Mutations in a nanobody designed against a SpoIIAA-like protein

The target is a SpoIIAA-like protein from Mariprofundus: MPIQNSVDTNERIVYSTCVGKMSKEDFIEYVKEIWSHGDYYGFNELFDVTRGDWSEFNFSYLIEVAKNAAMLRTIDPESKLAWVVLEGKQRELTEFYKSVKLLTQGNRSRSLEAFYSKGDAMRWLRKK

The starting nanobody, numbered sequentially along its chain, is: EVQLVESGGGLVQAGGSLRLSCVASGITKSHIYDAWYRQPPGNERDWVATISNYQNETADSVKGRFTVSRDNAKNTLYLQMNSLEPEDTATYYCWDSKYKIWGQGTLVTVSS

Predicted complex (target, then binder):
Amino acid sequence: MPIQNSVDTNERIVYSTCVGKMSKEDFIEYVKEIWSHGDYYGFNELFDVTRGDWSEFNFSYLIEVAKNAAMLRTIDPESKLAWVVLEGKQRELTEFYKSVKLLTQGNRSRSLEAFYSKGDAMRWLRKK
Amino acid sequence: EVQLVESGGGLVQAGGSLRLSCVASGITKSHIYDAWYRQPPGNERDWVATISNYQNETADSVKGRFTVSRDNAKNTLYLQMNSLEPEDTATYYCWDSKYKIWGQGTLVTVSS
Repeated sequence: MPIQNSVDTNERIVYSTCVGKMSKEDFIEYVKEIWSHGDYYGFNELFDVTRGDWSEFNFSYLIEVAKNAAMLRTIDPESKLAWVVLEGKQRELTEFYKSVKLLTQGNRSRSLEAFYSKGDAMRWLRKK
Repeated sequence: EVQLVESGGGLVQAGGSLRLSCVASGITKSHIYDAWYRQPPGNERDWVATISNYQNETADSVKGRFTVSRDNAKNTLYLQMNSLEPEDTATYYCWDSKYKIWGQGTLVTVSS
């Protein structure tokens, strides 16, 4: 599992970091393990993908991930998802995923934004 | 004003080909990606193809039959559709990732 996580219950943030090769199955499994039980309803998420190897990840994988997540009712649509990315392919995949989430989940999807630094991501997550 | 206009749809027999175009106007392009979607009658809008500076890809259901391409000088996105099947019947939409807008759609009907 290339995704590691920790939870800050005081700030209500799930911190996730991707290191190494990322498969579609690993990403789908992460979403189910962390977000399907409802324990973090209302929590924001900071997901740092900068150290991940997304070379095998493609647009069709992101479609499938979004459809799997759309079946979940345990994610608060008012919560925020910040992805910390490198410029280039990581940013491109993130923007594509953002649009697909809107199409598959509509107004039930939580907000997704891409950032080039953890600092900018945290400032956005902490806004009102 | 930014607009996307799809064209090239129509009625075609199974096994035929069509080439869709999506012309963008009123923009200075700095595209992350461009995409085609389709909405079959009575169904949800489905992803068809995406092209970027780094890669292009078509959905598994149309792989080998559809090809996405673009001409940045003409601000135009293309979808070449070969070996059309009745299941390809849908309204086809283009999507601009920078401005987050849809075109109005072009209807493709594939008769058996």

All structures and effects described here are computed predictions rather than measurements.

Y54P, in CDR2, is predicted to diminish binding sharply. In the parent, Tyr54 lies against target Gly88 and Glu92, where a loop runs into a helix, whereas the mutant cannot be placed reliably on the target. Proline removes both the aromatic ring and the backbone NH, and it may force CDR2 into an unsuitable shape.

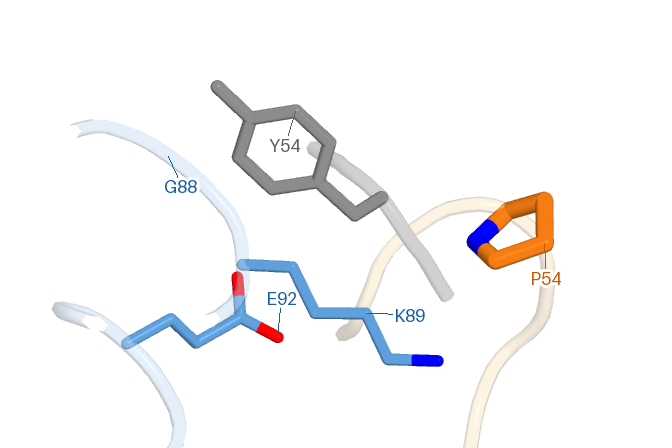
Y54P overlaid on the parent's pose, with the old side chain in gray, the new one in orange and target Gly88, Lys89 and Glu92 in blue. The close-ups each come from a single predicted structure, whose polar contacts are dashed; only those that persist from model to model count as bonds in the text.

T50R is computed to be strongly unfavorable. Thr50 of CDR2 sits against target Phe59 and Phe96, and with arginine there the complex has no well-defined arrangement. A long, charged side chain is probably hard to accommodate against these aromatic rings.

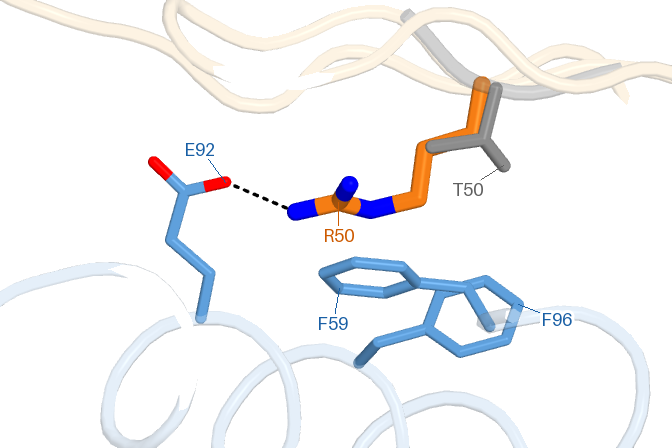
T50R beside target Phe59, Glu92 and Phe96.

Y54F gives a better predicted binder and becomes the parent. Without its hydroxyl, the ring still rests on target Gly88 and Glu92. Nearby, binder Ser52 gains contact with target Phe59, the Asn53 backbone hydrogen-bonds to target Glu92, and Gln55 bonds to target Lys89, although framework Trp47 loses its contact with Phe59. The hydroxyl appears dispensable, and its removal may let CDR2 settle more closely.

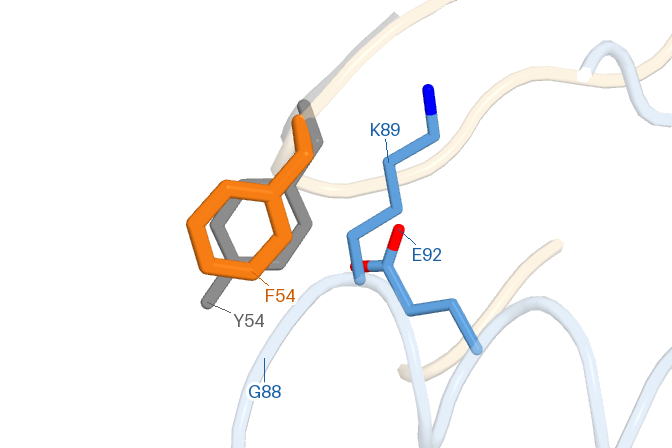
Y54F with target Gly88, Lys89 and Glu92.

N53L+F54A+K100R leaves predicted binding essentially unchanged and is not retained. Leu53 keeps the backbone hydrogen bond to target Glu92, while Ala54 touches target Lys89 in place of Gly88 and Glu92. In CDR3, Arg100 gives up the contact of Lys100 with target Leu102 and forms salt bridges with target Glu95 and Glu113, though it also lies against the like-charged Lys98. Binder Trp95 loses contact with target Leu103. The salt bridges may offset the lost packing, but the individual effects cannot be separated.

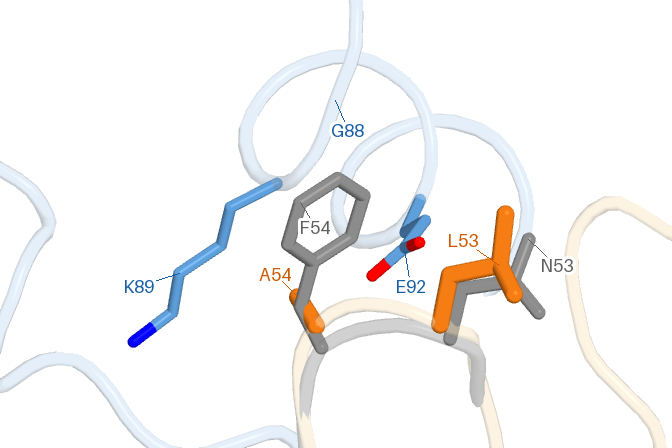
F54A and N53L near target Gly88, Lys89 and Glu92.

The S52R mutant is a much poorer predicted binder. Ser52 of CDR2 fits between target Phe59 and Glu92 and hydrogen-bonds to the glutamate. Arginine could in principle pair with that acid, but no dependable binding mode emerges, which suggests that there is too little room for it.

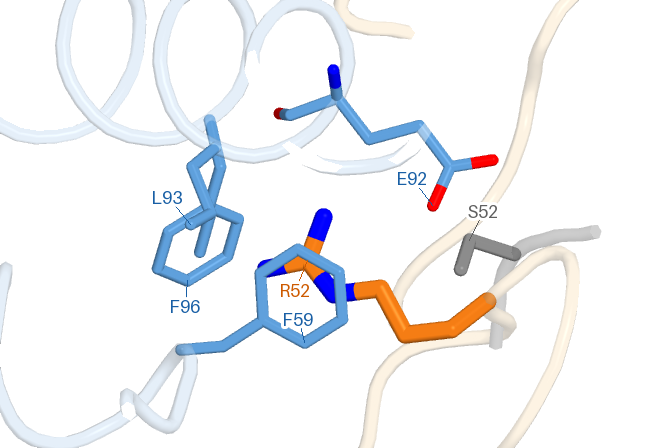
S52R overlaid on the parent's pose, among target Phe59, Glu92, Leu93 and Phe96.

In CDR1, I32L is computed to be unfavorable. Ile32 touches both Glu92 and Glu95 on the target helix, whereas Leu32 reaches only Glu95. Binder Trp47 regains target Phe59, but Ser52 loses it, and binder Trp95 parts from target Leu103. Since the two side chains are equal in size, the branching of isoleucine close to the backbone probably suits this surface better.

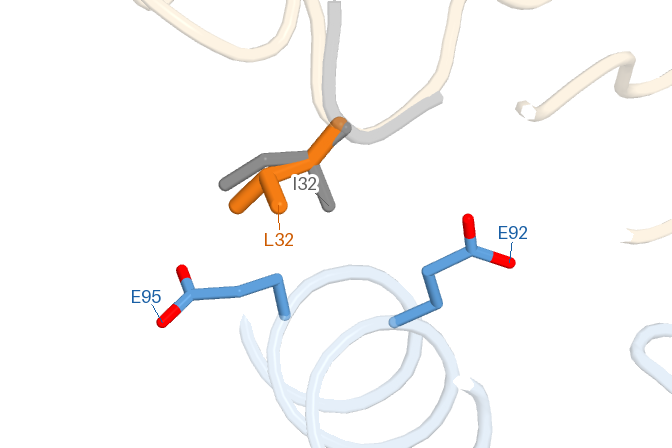
I32L against target Glu92 and Glu95.

Y33L is predicted to diminish binding greatly. Tyr33 of CDR1 lies on target Glu95 and Phe96 and hydrogen-bonds to Ser99. Leucine keeps Phe96 but otherwise meets target Phe59 and Glu92. The surrounding interface shifts as well: binder Ile32 reaches target Arg91, framework Tyr37 takes up the bond to Ser99, and framework Arg45 replaces Trp95 against target Leu103. These new contacts do not compensate, suggesting that a flat ring at position 33 helps seat the nanobody on the helix.

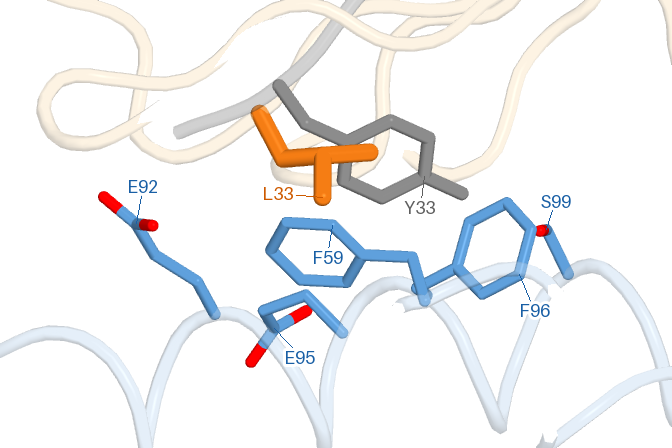
Y33L with target Phe59, Glu92, Glu95, Phe96 and Ser99.

I32M+Y33A+S52N yields a far poorer predicted binder. In the parent, these residues together cover target Phe59, Glu92, Glu95, Phe96 and Ser99, and the mutant has no reliable placement. Loss of the ring at position 33 is a plausible cause, in line with Y33L, but the other mutations may contribute.

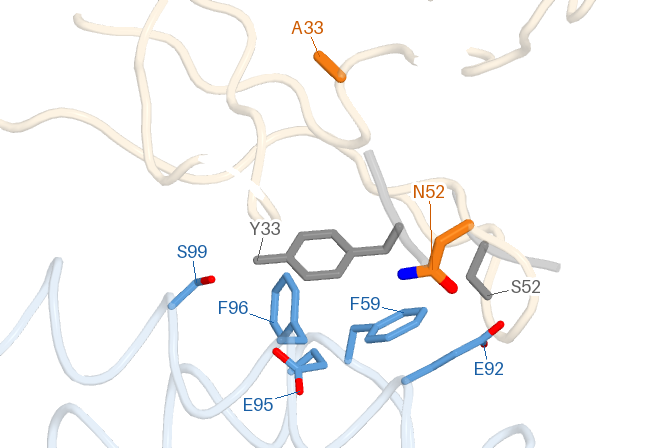
Y33A and S52N overlaid on the parent's pose, near target Phe59, Glu92, Glu95, Phe96 and Ser99.

Y33L+E57W+S97E is computed to be highly unfavorable. In the parent, Glu57 of CDR2 lies against target Asn58 and Ser60 and hydrogen-bonds to Ser60 and the backbone of Phe59 and Ser60, while Ser97 of CDR3 only grazes target Ser99. The mutant's contacts are too uncertain to describe. Tryptophan cannot accept hydrogen bonds as a carboxylate does, but Y33L is already very damaging alone, so little can be concluded about its partners.

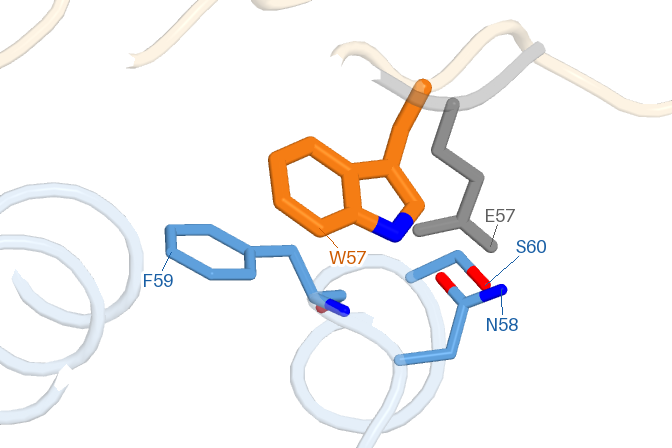
E57W beside target Asn58, Phe59 and Ser60.

With S52N+N53R+F54W, binding is predicted to diminish steeply. All three parent residues in this stretch of CDR2 engage target Glu92, with Ser52 also touching target Phe59 and Phe54 touching Gly88. Each replacement is larger, and the mutant finds no settled position on the target. Crowding is a reasonable explanation, although it cannot be assigned to one mutation.

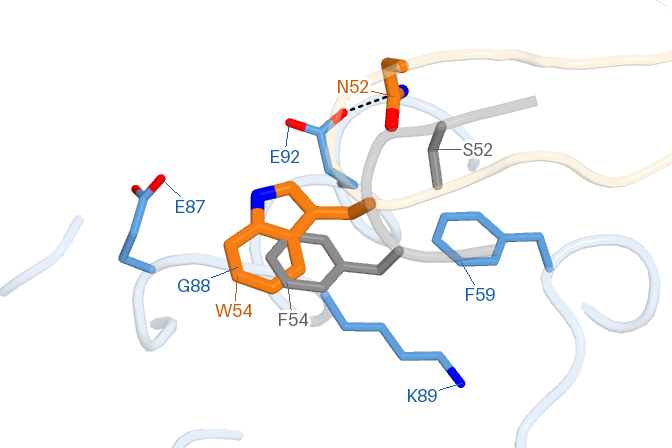
F54W and S52N with target Phe59, Gly88, Lys89 and Glu92.

E57G is computed to be about neutral, and the parent is kept. Gly57 only brushes target Phe59, giving up the glutamate's packing and hydrogen bonds along target Asn58 to Ser60. Binder Trp47 regains Phe59, and Gln55 loses its bond to target Lys89. The glutamate's bonds apparently bring little net benefit, perhaps because they barely repay the cost of desolvating and ordering a flexible, charged side chain.

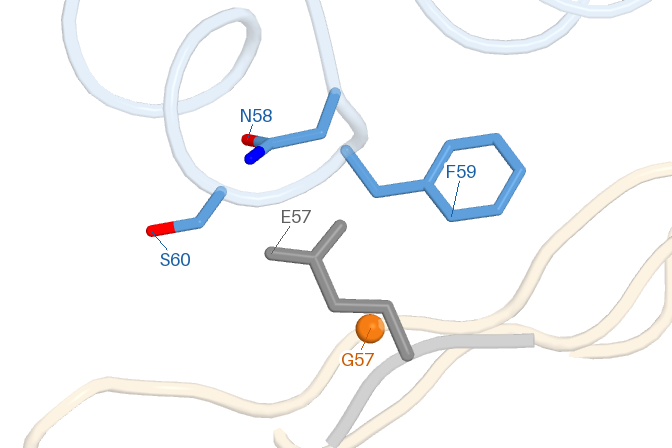
E57G next to target Asn58, Phe59 and Ser60.

Y33H makes the nanobody a much poorer predicted binder. Histidine retains the contacts with target Glu95 and Phe96 but not the hydrogen bond to Ser99. Binder Asn53 gains a bond to target Glu92, while binder Ser52, Glu57 and Trp95 lose their packing against target Glu92, Ser60 and Leu103, respectively. Aromatic character alone thus seems insufficient, and the smaller, more polar ring may be a poor partner for Phe96.

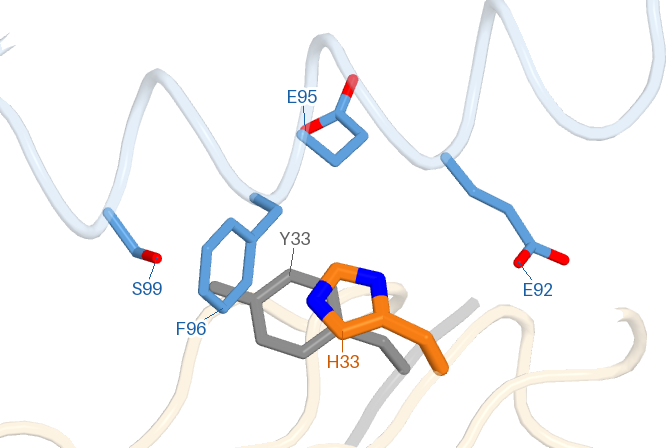
Y33H against target Glu92, Glu95, Phe96 and Ser99.

F54G is computed to be very unfavorable. The ring that covers target Gly88 and Glu92 is removed, and the binding mode becomes uncertain. Because alanine is tolerated here, at least alongside N53L and K100R, the missing ring may be only part of the reason. Glycine could also make this part of CDR2 too flexible.

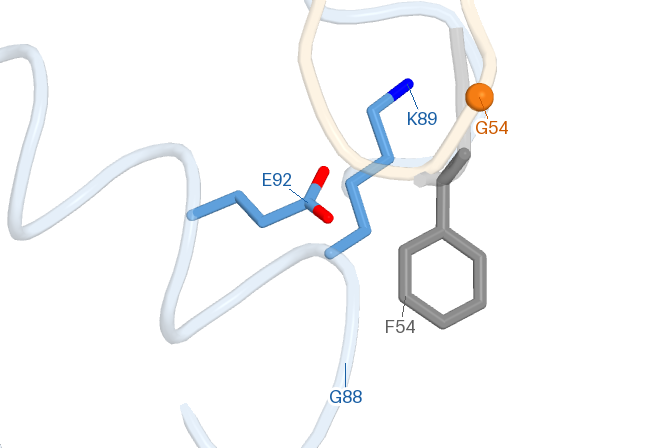
F54G overlaid on the parent's pose, by target Gly88, Lys89 and Glu92.

S52G is predicted to boost binding and is carried forward. Glycine gives up the serine's hydrogen bond to target Glu92 and makes only glancing contact with that residue and Phe59. Binder Trp47 regains target Phe59, and Gln55 loses its bond to target Lys89. These contacts do not readily explain the gain, since the same two shifts accompany the neutral E57G. One possibility is that space is tight at position 52, so that removing the side chain is worth more than its hydrogen bond.

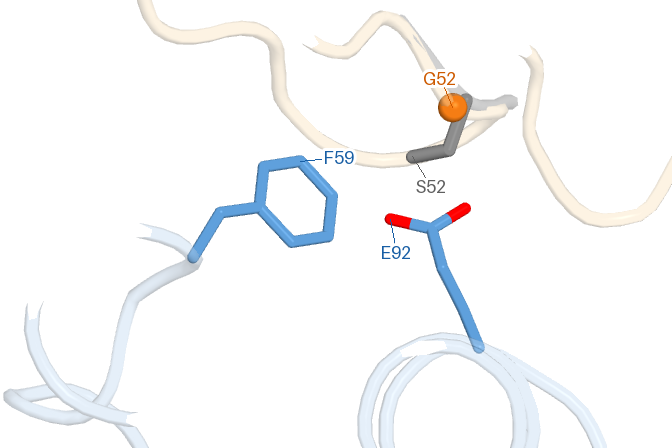
S52G with target Phe59 and Glu92.

Y33F+E57D+S97Y is computed to be favorable, and this mutant becomes the parent. Phe33 keeps target Glu95 and Phe96 and now rests against Ser99 without a hydrogen bond. The shorter Asp57 still lies along target Asn58 to Ser60 and bonds to Ser60, losing only the bond to the Phe59 backbone. Where Ser97 has no persistent contact, Tyr97 spreads over target Lys98, Ser99 and Leu102. Binder Trp95, also in CDR3, gains a hydrogen bond to Ser99 and contact with Leu102. Broader coverage of the helix by CDR3 is a plausible source of the gain, but none of these mutations is tested alone.

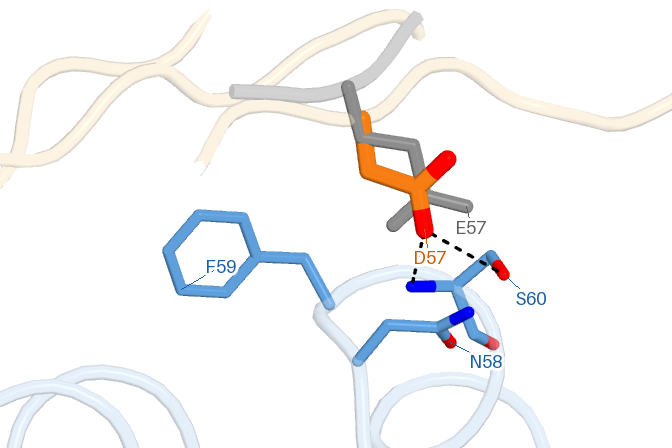
E57D alongside target Asn58, Phe59 and Ser60.

F33Y+N53S+Y97N is a poorer predicted binder than the parent. Ser53 preserves the backbone bond to target Glu92, but Asn97 merely skims target Glu95 and Ser99, and the restored Tyr33 makes no lasting contact. Binder Trp95 loses its bond to Ser99, and both it and Lys100 lose target Leu102. A looser fit along the helix probably accounts for the result. Tyr33 sits well in earlier parents, so its detachment here may depend on the accompanying changes.

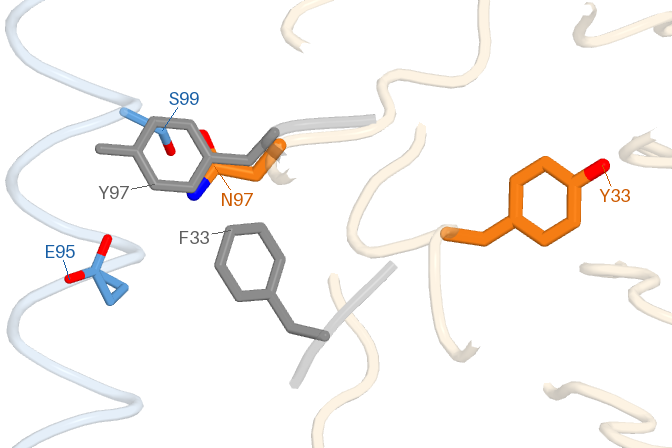
F33Y and Y97N near target Glu95 and Ser99, with the parent overlaid on the mutant's pose.

Q55Y, in CDR2, is predicted to diminish binding. Gln55 contacts target Asn58 and Phe59, and tyrosine keeps Phe59 while exchanging Asn58 for Lys89. This exchange does not clearly explain the loss, though the slimmer, more flexible glutamine may follow the target loop better.

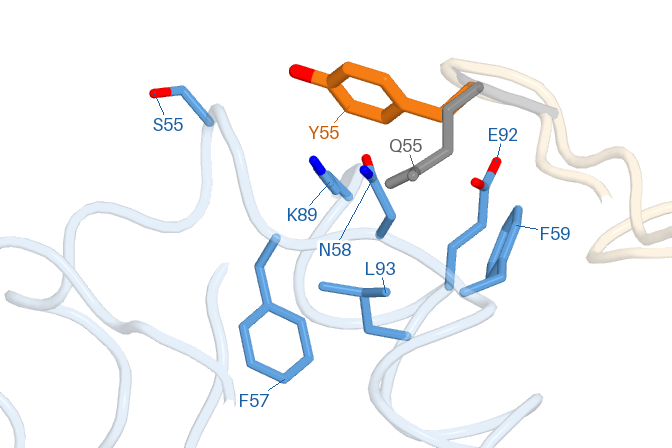
Q55Y among target Phe57, Asn58, Phe59, Lys89 and Glu92.

G52I is computed to be severely unfavorable. Gly52 lies just within reach of target Phe59 and Glu92, and with isoleucine in its place no convincing complex forms. As with arginine at this position, the likely problem is bulk, here without any charge to complicate the interpretation.

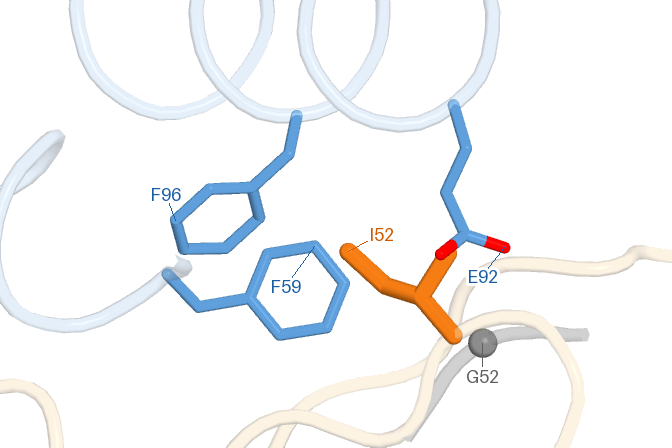
G52I overlaid on the parent's pose, beside target Phe59, Glu92 and Phe96.

F33E+F54T+W95S gives a far poorer predicted binder. It removes an aromatic residue from each CDR: Phe33 from target Glu95, Phe96 and Ser99, Phe54 from target Gly88, Lys89 and Glu92, and Trp95 from target Ser99, Leu102 and Leu103. The mutant cannot be positioned with any certainty. Besides the lost packing, Glu33 would bring a negative charge close to target Glu92 and Glu95, although the share of each mutation is unknown.

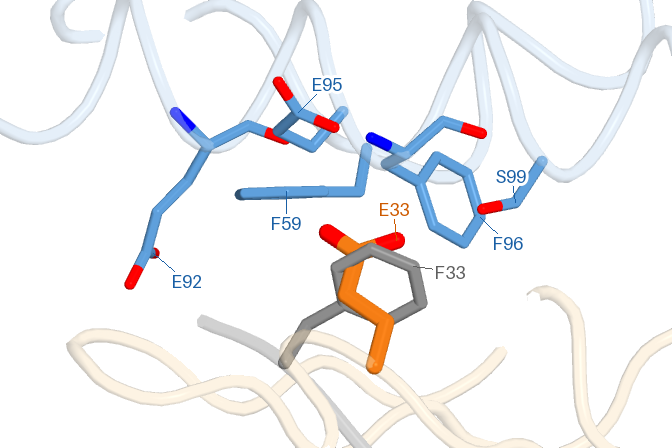
F33E with target Phe59, Glu92, Glu95, Phe96 and Ser99.

The best design overall carries Y33F+S52G+Y54F+E57D+S97Y. It is a far better predicted binder than the starting nanobody, and its interface is modelled with confidence.

Its sequence is: EVQLVESGGGLVQAGGSLRLSCVASGITKSHIFDAWYRQPPGNERDWVATIGNFQNDTADSVKGRFTVSRDNAKNTLYLQMNSLEPEDTATYYCWDYKYKIWGQGTLVTVSS

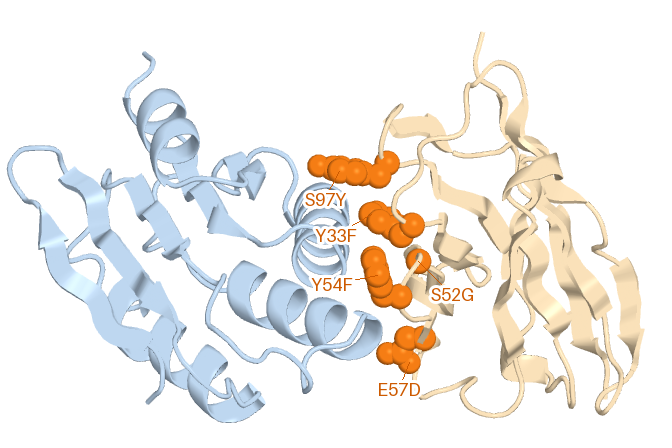
The final complex, with the target in pale blue, the nanobody in pale orange and the side chains that differ from the start as orange spheres.

The predictions favor a binder that covers the target helix from Glu92 to Leu103, and the neighboring Phe59, with aromatic and other nonpolar side chains. Binder position 33 does best with a six-membered aromatic ring against target Phe96, and leucine and histidine are poor substitutes. Isoleucine is preferred to leucine at position 32, and phenylalanine to tyrosine at position 54. In CDR3, Trp95 and Tyr97 extend the coverage over target Ser99 and Leu102, although the evidence for both comes from combined mutations. Framework Tyr37 and Trp102 meet target Leu103, and Trp47 meets the patch around target Phe59, Ile63 and Phe96, but alternatives to these residues are untested.

In CDR2, the predictions favor small residues facing target Phe59, namely threonine over arginine at position 50 and glycine at position 52, with glutamine over tyrosine at position 55. Asp57 supplies hydrogen bonds to target Ser60, though this position also tolerates glycine, and position 53 reaches target Glu92 through its backbone with several different side chains. The changes to avoid, by these predictions, are added bulk at positions 50 and 52, proline or glycine at position 54, and loss of the phenyl ring at position 33.